# Tuning a minibinder against a MarR-family regulator

A lone phenylalanine stands out among the lysines and arginines of one helix in our target, a DNA-binding transcriptional regulator of the MarR family. It offers an aromatic surface in a largely positive neighborhood, and our helical, 70-residue minibinder starts out lying against it. Nothing here is measured: every structure and every outcome is a computed prediction.

Target sequence: MTAAPSATAPEPIPTEVELADAIMRASKRMRKATFHRLAPHGLTPSQGRALDTLSWSGGRGIRLNQLAERLRIAPRSATTVVDALEAAGLVTRSPDPDDRRATLLQLTERGEAAVAQIAAVRQEVAAEYFGPVSSAERVTLLHLLRTAEEAYEQAHPHHGPHGHQHPHPHATPVQQP

Starting binder: MPSKLEQKMYRKLSKVLDKIYNNPNYTFDELLDLMSEIEDLVEGDDELREIFNIKFDTLFKEYLEYKKKQ

Structure prediction before any mutation:
């Protein structure tokens, strides 16, 4: 950025803006590195997101409408992604035994392997990006980001899945990721 | 009557498709950079984001299949 003709010095960029830019850049670089490492495995971005979301459900699986909600897509779009995953042998459909009108989605053994591969790639990408930052500094950075996120959620309660709960501003040592 | 945002998204997507088929030196890195730019553009519009995700999946596959044959 060039200074205005009459200005003696440009105004410095506020630190919070610099932080936002750095976080966005980091996110994009890690996302790109992830796609490079996953491309040989034949998963599209939508398939990867769906598999990752299913992995959080544990062994019981989740309903198709729950998957659509978590991905923030229409049920028809979720059906399309699940069709592709089922065709690849990564996911199975079955009627929910507690509500036969609902479709229950579960990972197959190959689906679990694919999820493990995605997790391994995510670990490799993170290690590459954050490896030059010391362990102590990484812990501090993580804490600061979590603090900001918790404050944001409290100020905007209808923006996320936690909008109906009484939030805890600070996590306990055993909180979810 | 597509919105300004929707028109901008389609123009950028058309550019990606053109590069995949007509620029033999177009890299996966360049595709991913432009797709990231488009993703940012539509992040606040759920309908366009959903359309974008479908197009991204398609272009992702198209690039990988097309470049395997070169």

Each candidate mutates the baseline, the best design so far, and is compared with it. Mutations always refer to the binder.

## N53M

N53, on the binder's third helix, only grazes target S46 and R49. The N53M variant probably binds the target about equally well.

Methionine packs against target S46 and I73, while binder R49 now lies near the like-charged target R49. The added packing may be offset by that repulsion, or may simply be worth little. The baseline stays as it is.

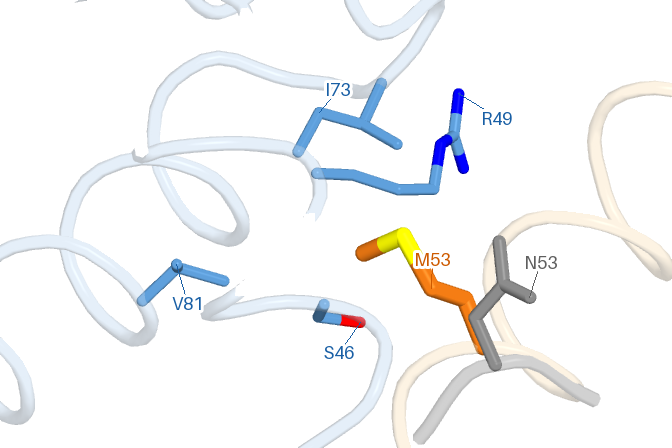
N53M beside target S46, R49, I73 and V81, with the old side chain in gray, the new one in orange and target residues in blue. Throughout, dashed lines are the polar contacts of just the one model drawn; the text goes by what most predictions agree on, which may be fewer bonds.

## S14D/F28M

S14, on the first helix, has no lasting contact with the target. F28, on the second, rests against target H36 and A39. Under S14D/F28M, the interface is predicted to become weaker.

D14 also stays clear of the target, and M28 reaches only H36. Binder M35 gains packing on target F35, and N53 a hydrogen bond to target R49. However, binder F56 and F60 both leave F35, and D29 loses its salt bridge to target K32. The ring at 28 may help seat the binder, though S14D could contribute to the result. We keep neither mutation.

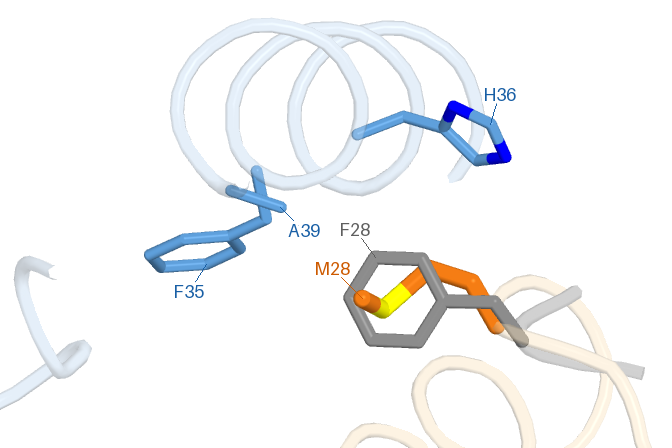
F28M with target F35, H36 and A39.

## F60W

F60, on the third helix, lies against target F35, A39 and P45. The F60W variant's affinity is estimated to be higher than the baseline's.

Tryptophan keeps all three contacts, adds target T44 and makes a hydrogen bond to the backbone of target L43. Binder L32 also gains contact with target H36. The larger ring probably covers this mostly nonpolar patch more fully, and it has an NH donor that phenylalanine lacks. F60W enters the baseline.

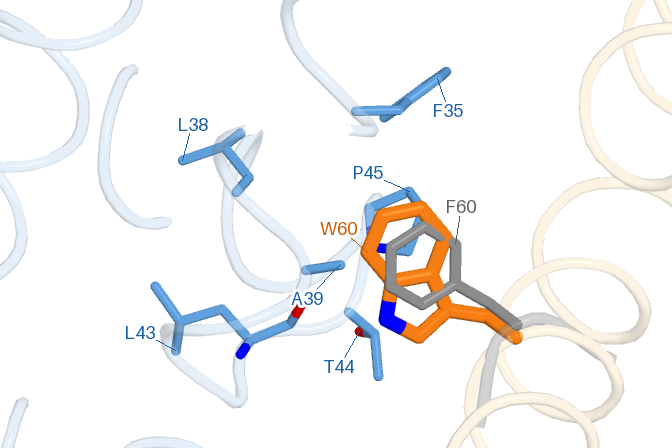
F60W with target F35, L38, A39, L43, T44 and P45.

## E39A

E39, on the second helix, forms a salt bridge with target R31. The E39A mutation is predicted to leave affinity about unchanged.

Alanine gives up the bridge and merely brushes P177 at the target's C-terminus. An exposed salt bridge often contributes little, because water solvates both partners well, and that may be the case here. The baseline retains E39.

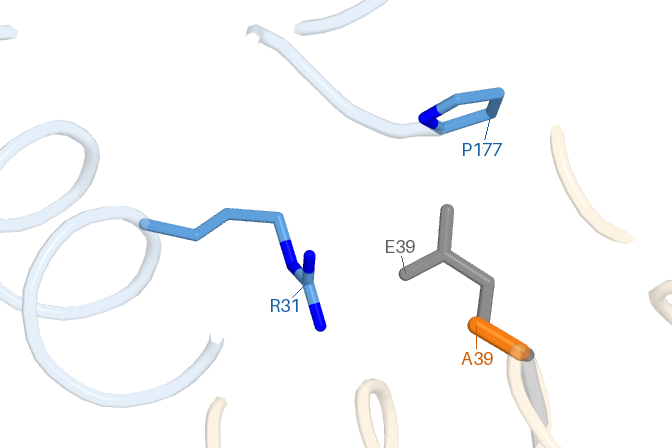
E39A with target R31 and P177.

## N53E/W60F

In the current baseline, N53 hydrogen bonds to target R49. W60 covers target F35, A39, T44 and P45 and bonds to the L43 backbone. In this binder, N53E/W60F reduces predicted binding.

E53 packs on target R49 and forms a salt bridge with it. F60 touches the same four residues as tryptophan but cannot make the hydrogen bond. Since F60W helped on its own, reversing it is the likelier cause, although the effect of N53E is not separated out. The pair is dropped.

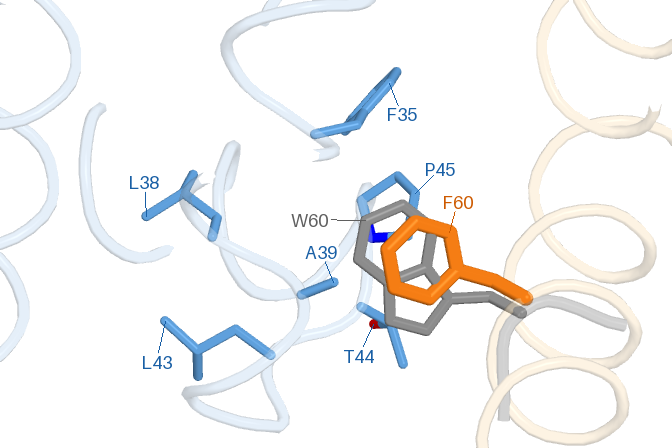
W60F with target F35, L38, A39, L43, T44 and P45.

## D29N/L32Q

Both positions lie on the second helix. D29 packs and forms a salt bridge with target K32, and hydrogen bonds to target H36. L32 nestles among target K32, F35 and H36. D29N/L32Q is expected to weaken binding sharply.

The model finds no reliable placement for this candidate, so there are no new contacts to read. Removing a charge beside a lysine and putting an amide against an aromatic ring are both plausible costs. The baseline is unchanged.

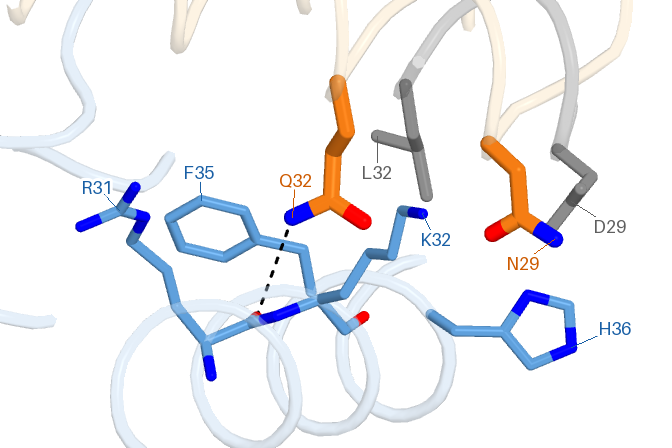
L32Q and D29N with target R31, K32, F35 and H36.

## D29M/F56Y

This candidate changes D29, the partner of target K32 and H36, along with F56, which sits on the third helix against target F35 and P45. The D29M/F56Y variant probably binds much worse.

M29 touches only H36, with no salt bridge or hydrogen bond. Y56 keeps P45 but loses F35, perhaps because its hydroxyl fits poorly in a nonpolar spot. Either loss could matter, and neither mutation is kept.

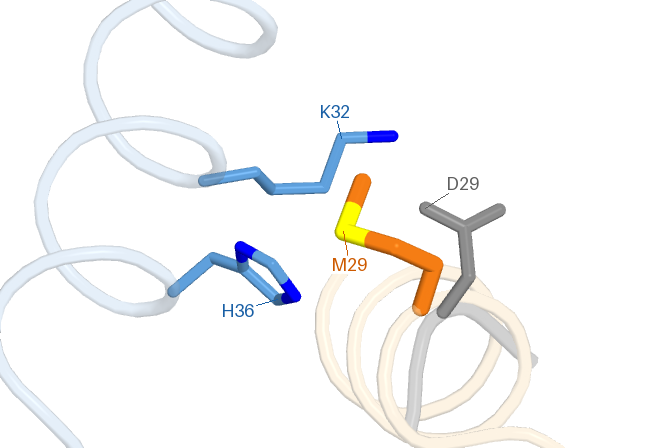
D29M with target K32 and H36.

## L32D

Here L32, which packs against target K32, F35 and H36, is changed alone. Under L32D, the modelled interface becomes far weaker.

No dependable bound arrangement emerges. An aspartate near target K32 might look attractive, but it replaces a greasy side chain with a short, charged one that is costly to shield from water. Together with the candidate containing L32Q, this suggests that the position needs nonpolar packing. Leucine stays.

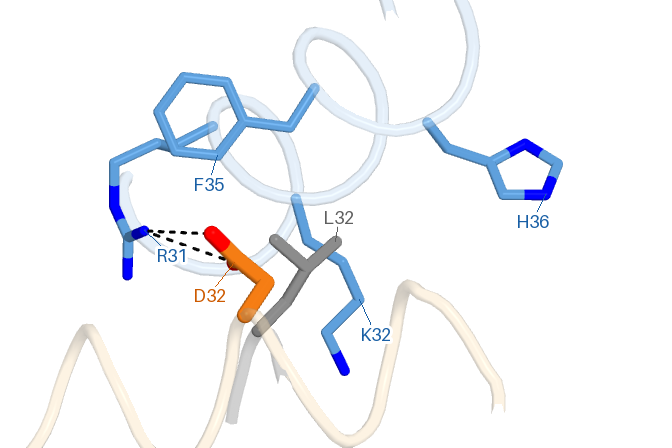
L32D with target R31, K32, F35 and H36.

## E50Y

E50, on the third helix, packs on target I73 and A74 and hydrogen bonds to S77 and the A74 backbone. The E50Y variant's affinity is estimated to be far below the baseline's.

Tyrosine lies against I73 and S77 without either hydrogen bond, and binder W60 loses its bond to target L43. That distant change suggests that the bulky, rigid ring nudges the whole helix out of place. The mutation is discarded.

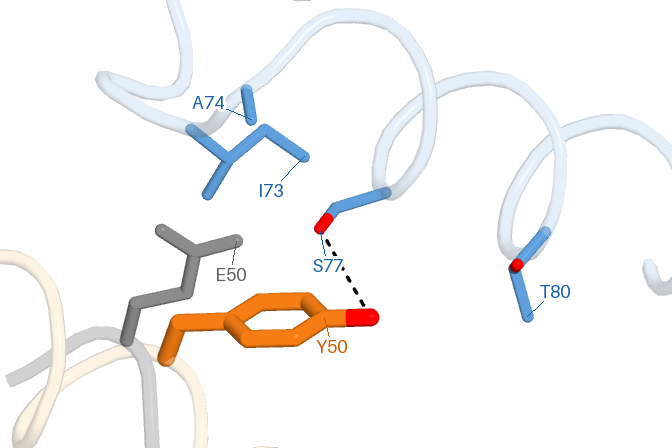
E50Y with target I73, A74, S77 and T80.

## E43A/F56L

E43, on the second helix, makes no persistent target contact, whereas F56 touches target F35 and P45. The E43A/F56L pair is predicted to compromise affinity severely.

A43 makes no lasting contact either. L56 holds on to P45 but loses F35, just as tyrosine did. This points toward a need for phenylalanine's shape as well as its hydrophobicity, though an effect of E43A cannot be excluded. We keep the baseline.

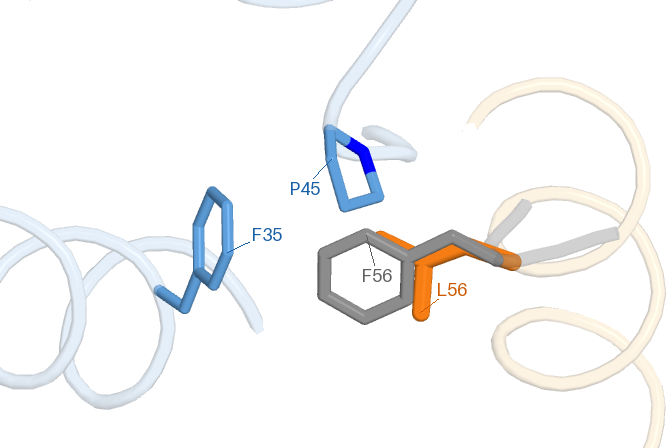
F56L with target F35 and P45.

## D57Q

D57, on the third helix, packs against target T44 and S46 and hydrogen bonds to both, including the S46 backbone. In this binder, D57Q lowers predicted binding.

The binder adopts a different pose, in which Q57 bonds to the backbone of target A84. A short carboxylate is well suited to accepting bonds from hydroxyls and backbone NH groups at the start of a helix. The longer, neutral glutamine probably cannot reproduce that geometry. D57 remains.

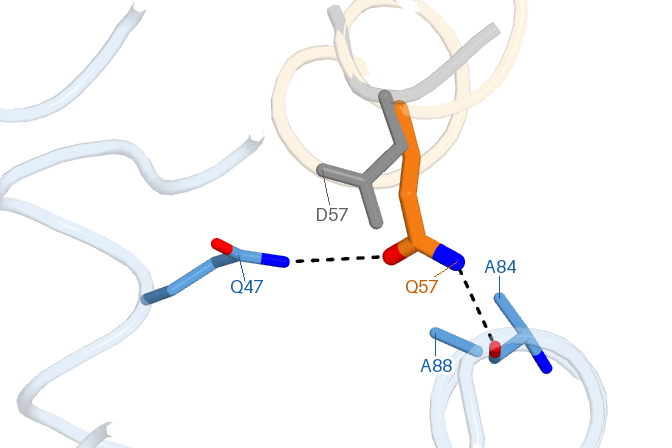
D57Q with target Q47, A84 and A88, with the old binder laid onto the new pose.

## F56Y/D57L

These neighbors meet adjoining parts of the target: F56 packs on F35 and P45, and D57 bonds to T44 and S46. F56Y/D57L is expected to weaken binding greatly.

The candidate has no trustworthy docked structure. Leucine's side chain cannot form hydrogen bonds, and tyrosine at 56 has already appeared in a poorly ranked candidate, so both may contribute. Neither is carried forward.

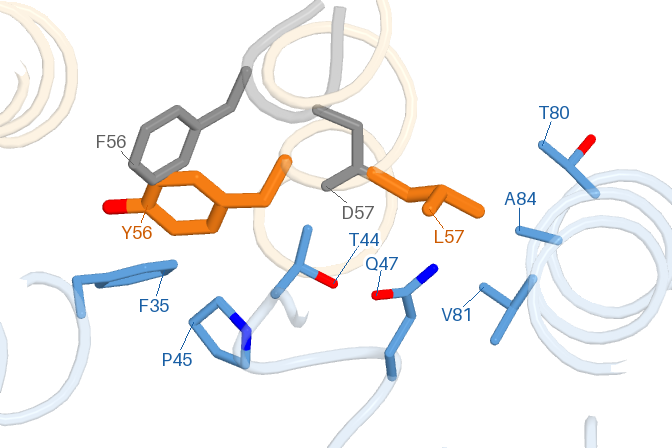
D57L and F56Y with target F35, T44, P45, Q47, T80, V81 and A84.

## F28Q/E43D

F28 lies against target H36 and A39, while E43 has no stable partner on the target. The F28Q/E43D variant probably binds far less well.

Q28 packs on H36 and bonds to its backbone but loses A39, and D43 stays out of contact. Binder D29 loses its salt bridge to K32 and its bond to H36, and binder F56 leaves F35. Similar losses accompanied F28M, strengthening the inference that the ring supports neighboring contacts. The baseline stands.

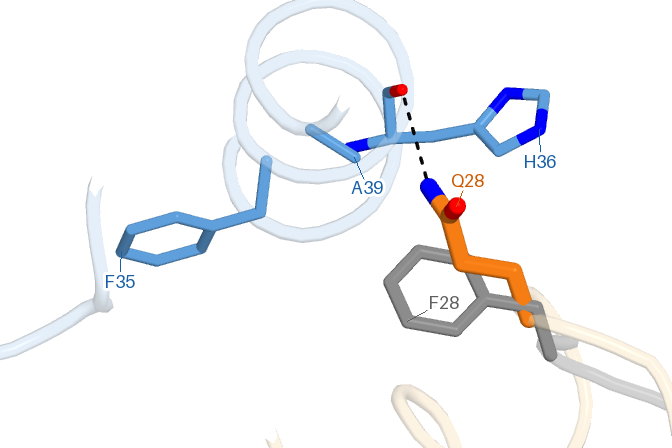
F28Q with target F35, H36 and A39.

## E50K/K61L

E50 packs on target I73 and A74 and bonds to S77 and the A74 backbone. K61, farther along the third helix, touches target T44. Under E50K/K61L, the interface is predicted to become stronger.

K50 gives up those hydrogen bonds and packs along target R72 and I73, while L61 keeps the T44 contact. Binder N53 gains bonds to the backbone of target L71 and R72. Binder R49 loses its own bond to the R72 backbone and comes near the like-charged target R31.

Charge does not readily explain a lysine beside an arginine. Its flexible chain may let the helix settle in a way tyrosine does not, or leucine may suit T44 better. We cannot divide the credit, and both mutations join the baseline.

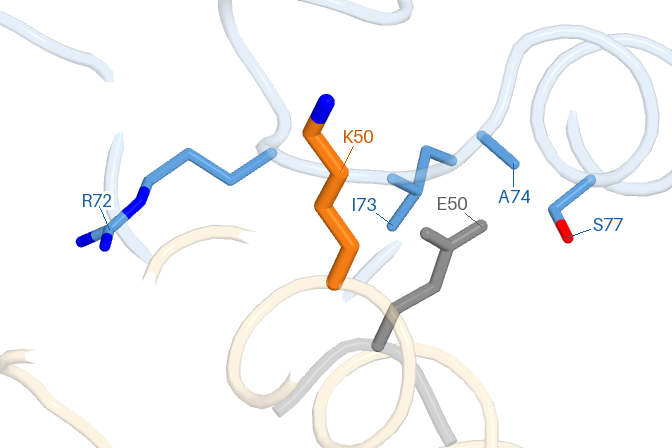
E50K with target R72, I73, A74 and S77.

## D57Q with K50 and L61

In the updated baseline, D57 still packs on and bonds to target T44 and S46. The D57Q variant's affinity is estimated to be much lower than this baseline's.

This time no convincing pose is found. A loss in two backgrounds supports the inference that aspartate's length and charge fit this spot. We keep D57.

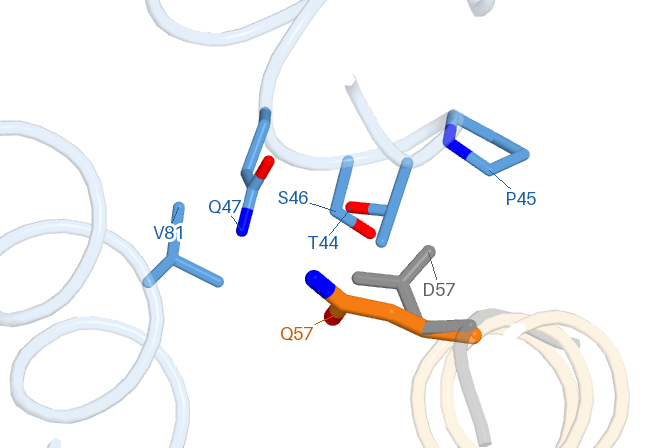
D57Q with target T44, P45, S46, Q47 and V81, with the variant laid onto the earlier design's pose.

## The resulting design

The best design carries E50K/F60W/K61L. It is predicted to bind far better than the starting binder, and its interface is modelled with confidence.

Final binder: MPSKLEQKMYRKLSKVLDKIYNNPNYTFDELLDLMSEIEDLVEGDDELRKIFNIKFDTLWLEYLEYKKKQ

In this model, binder E43 and D46 form salt bridges with target R72, and binder I54 packs on target I73 and S77. W60 keeps its four packing partners, but its bond to L43 is absent, so that bond may be dispensable.

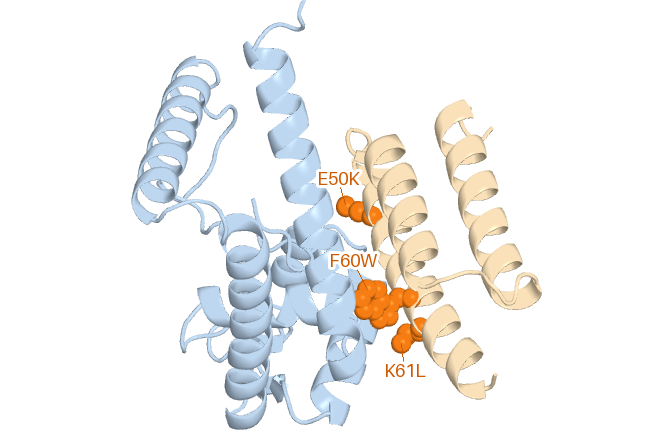
The whole final complex, with the target in pale blue, the binder in pale orange and side chains that differ from the start as orange spheres.

## What this target wants

The predictions favor a nonpolar core around target F35, H36, A39 and P45, built from binder F28, L32, F56 and W60. The evidence is most direct for leucine at 32 and tryptophan at 60, since 28 and 56 change only in pairs. Beside that core, they favor aspartate at 57 for target T44 and S46 and, less certainly, at 29 for target K32 and H36. K50 and L61 are favored together, while M53 and A39 in the binder are each tolerated without gain.

The predictions argue against polar side chains in the core, replacements for F28 or F56, glutamine at 57 and tyrosine at 50. Extra acidic residues are not automatically favored by this basic surface: fit around the target's phenylalanine appears to matter more.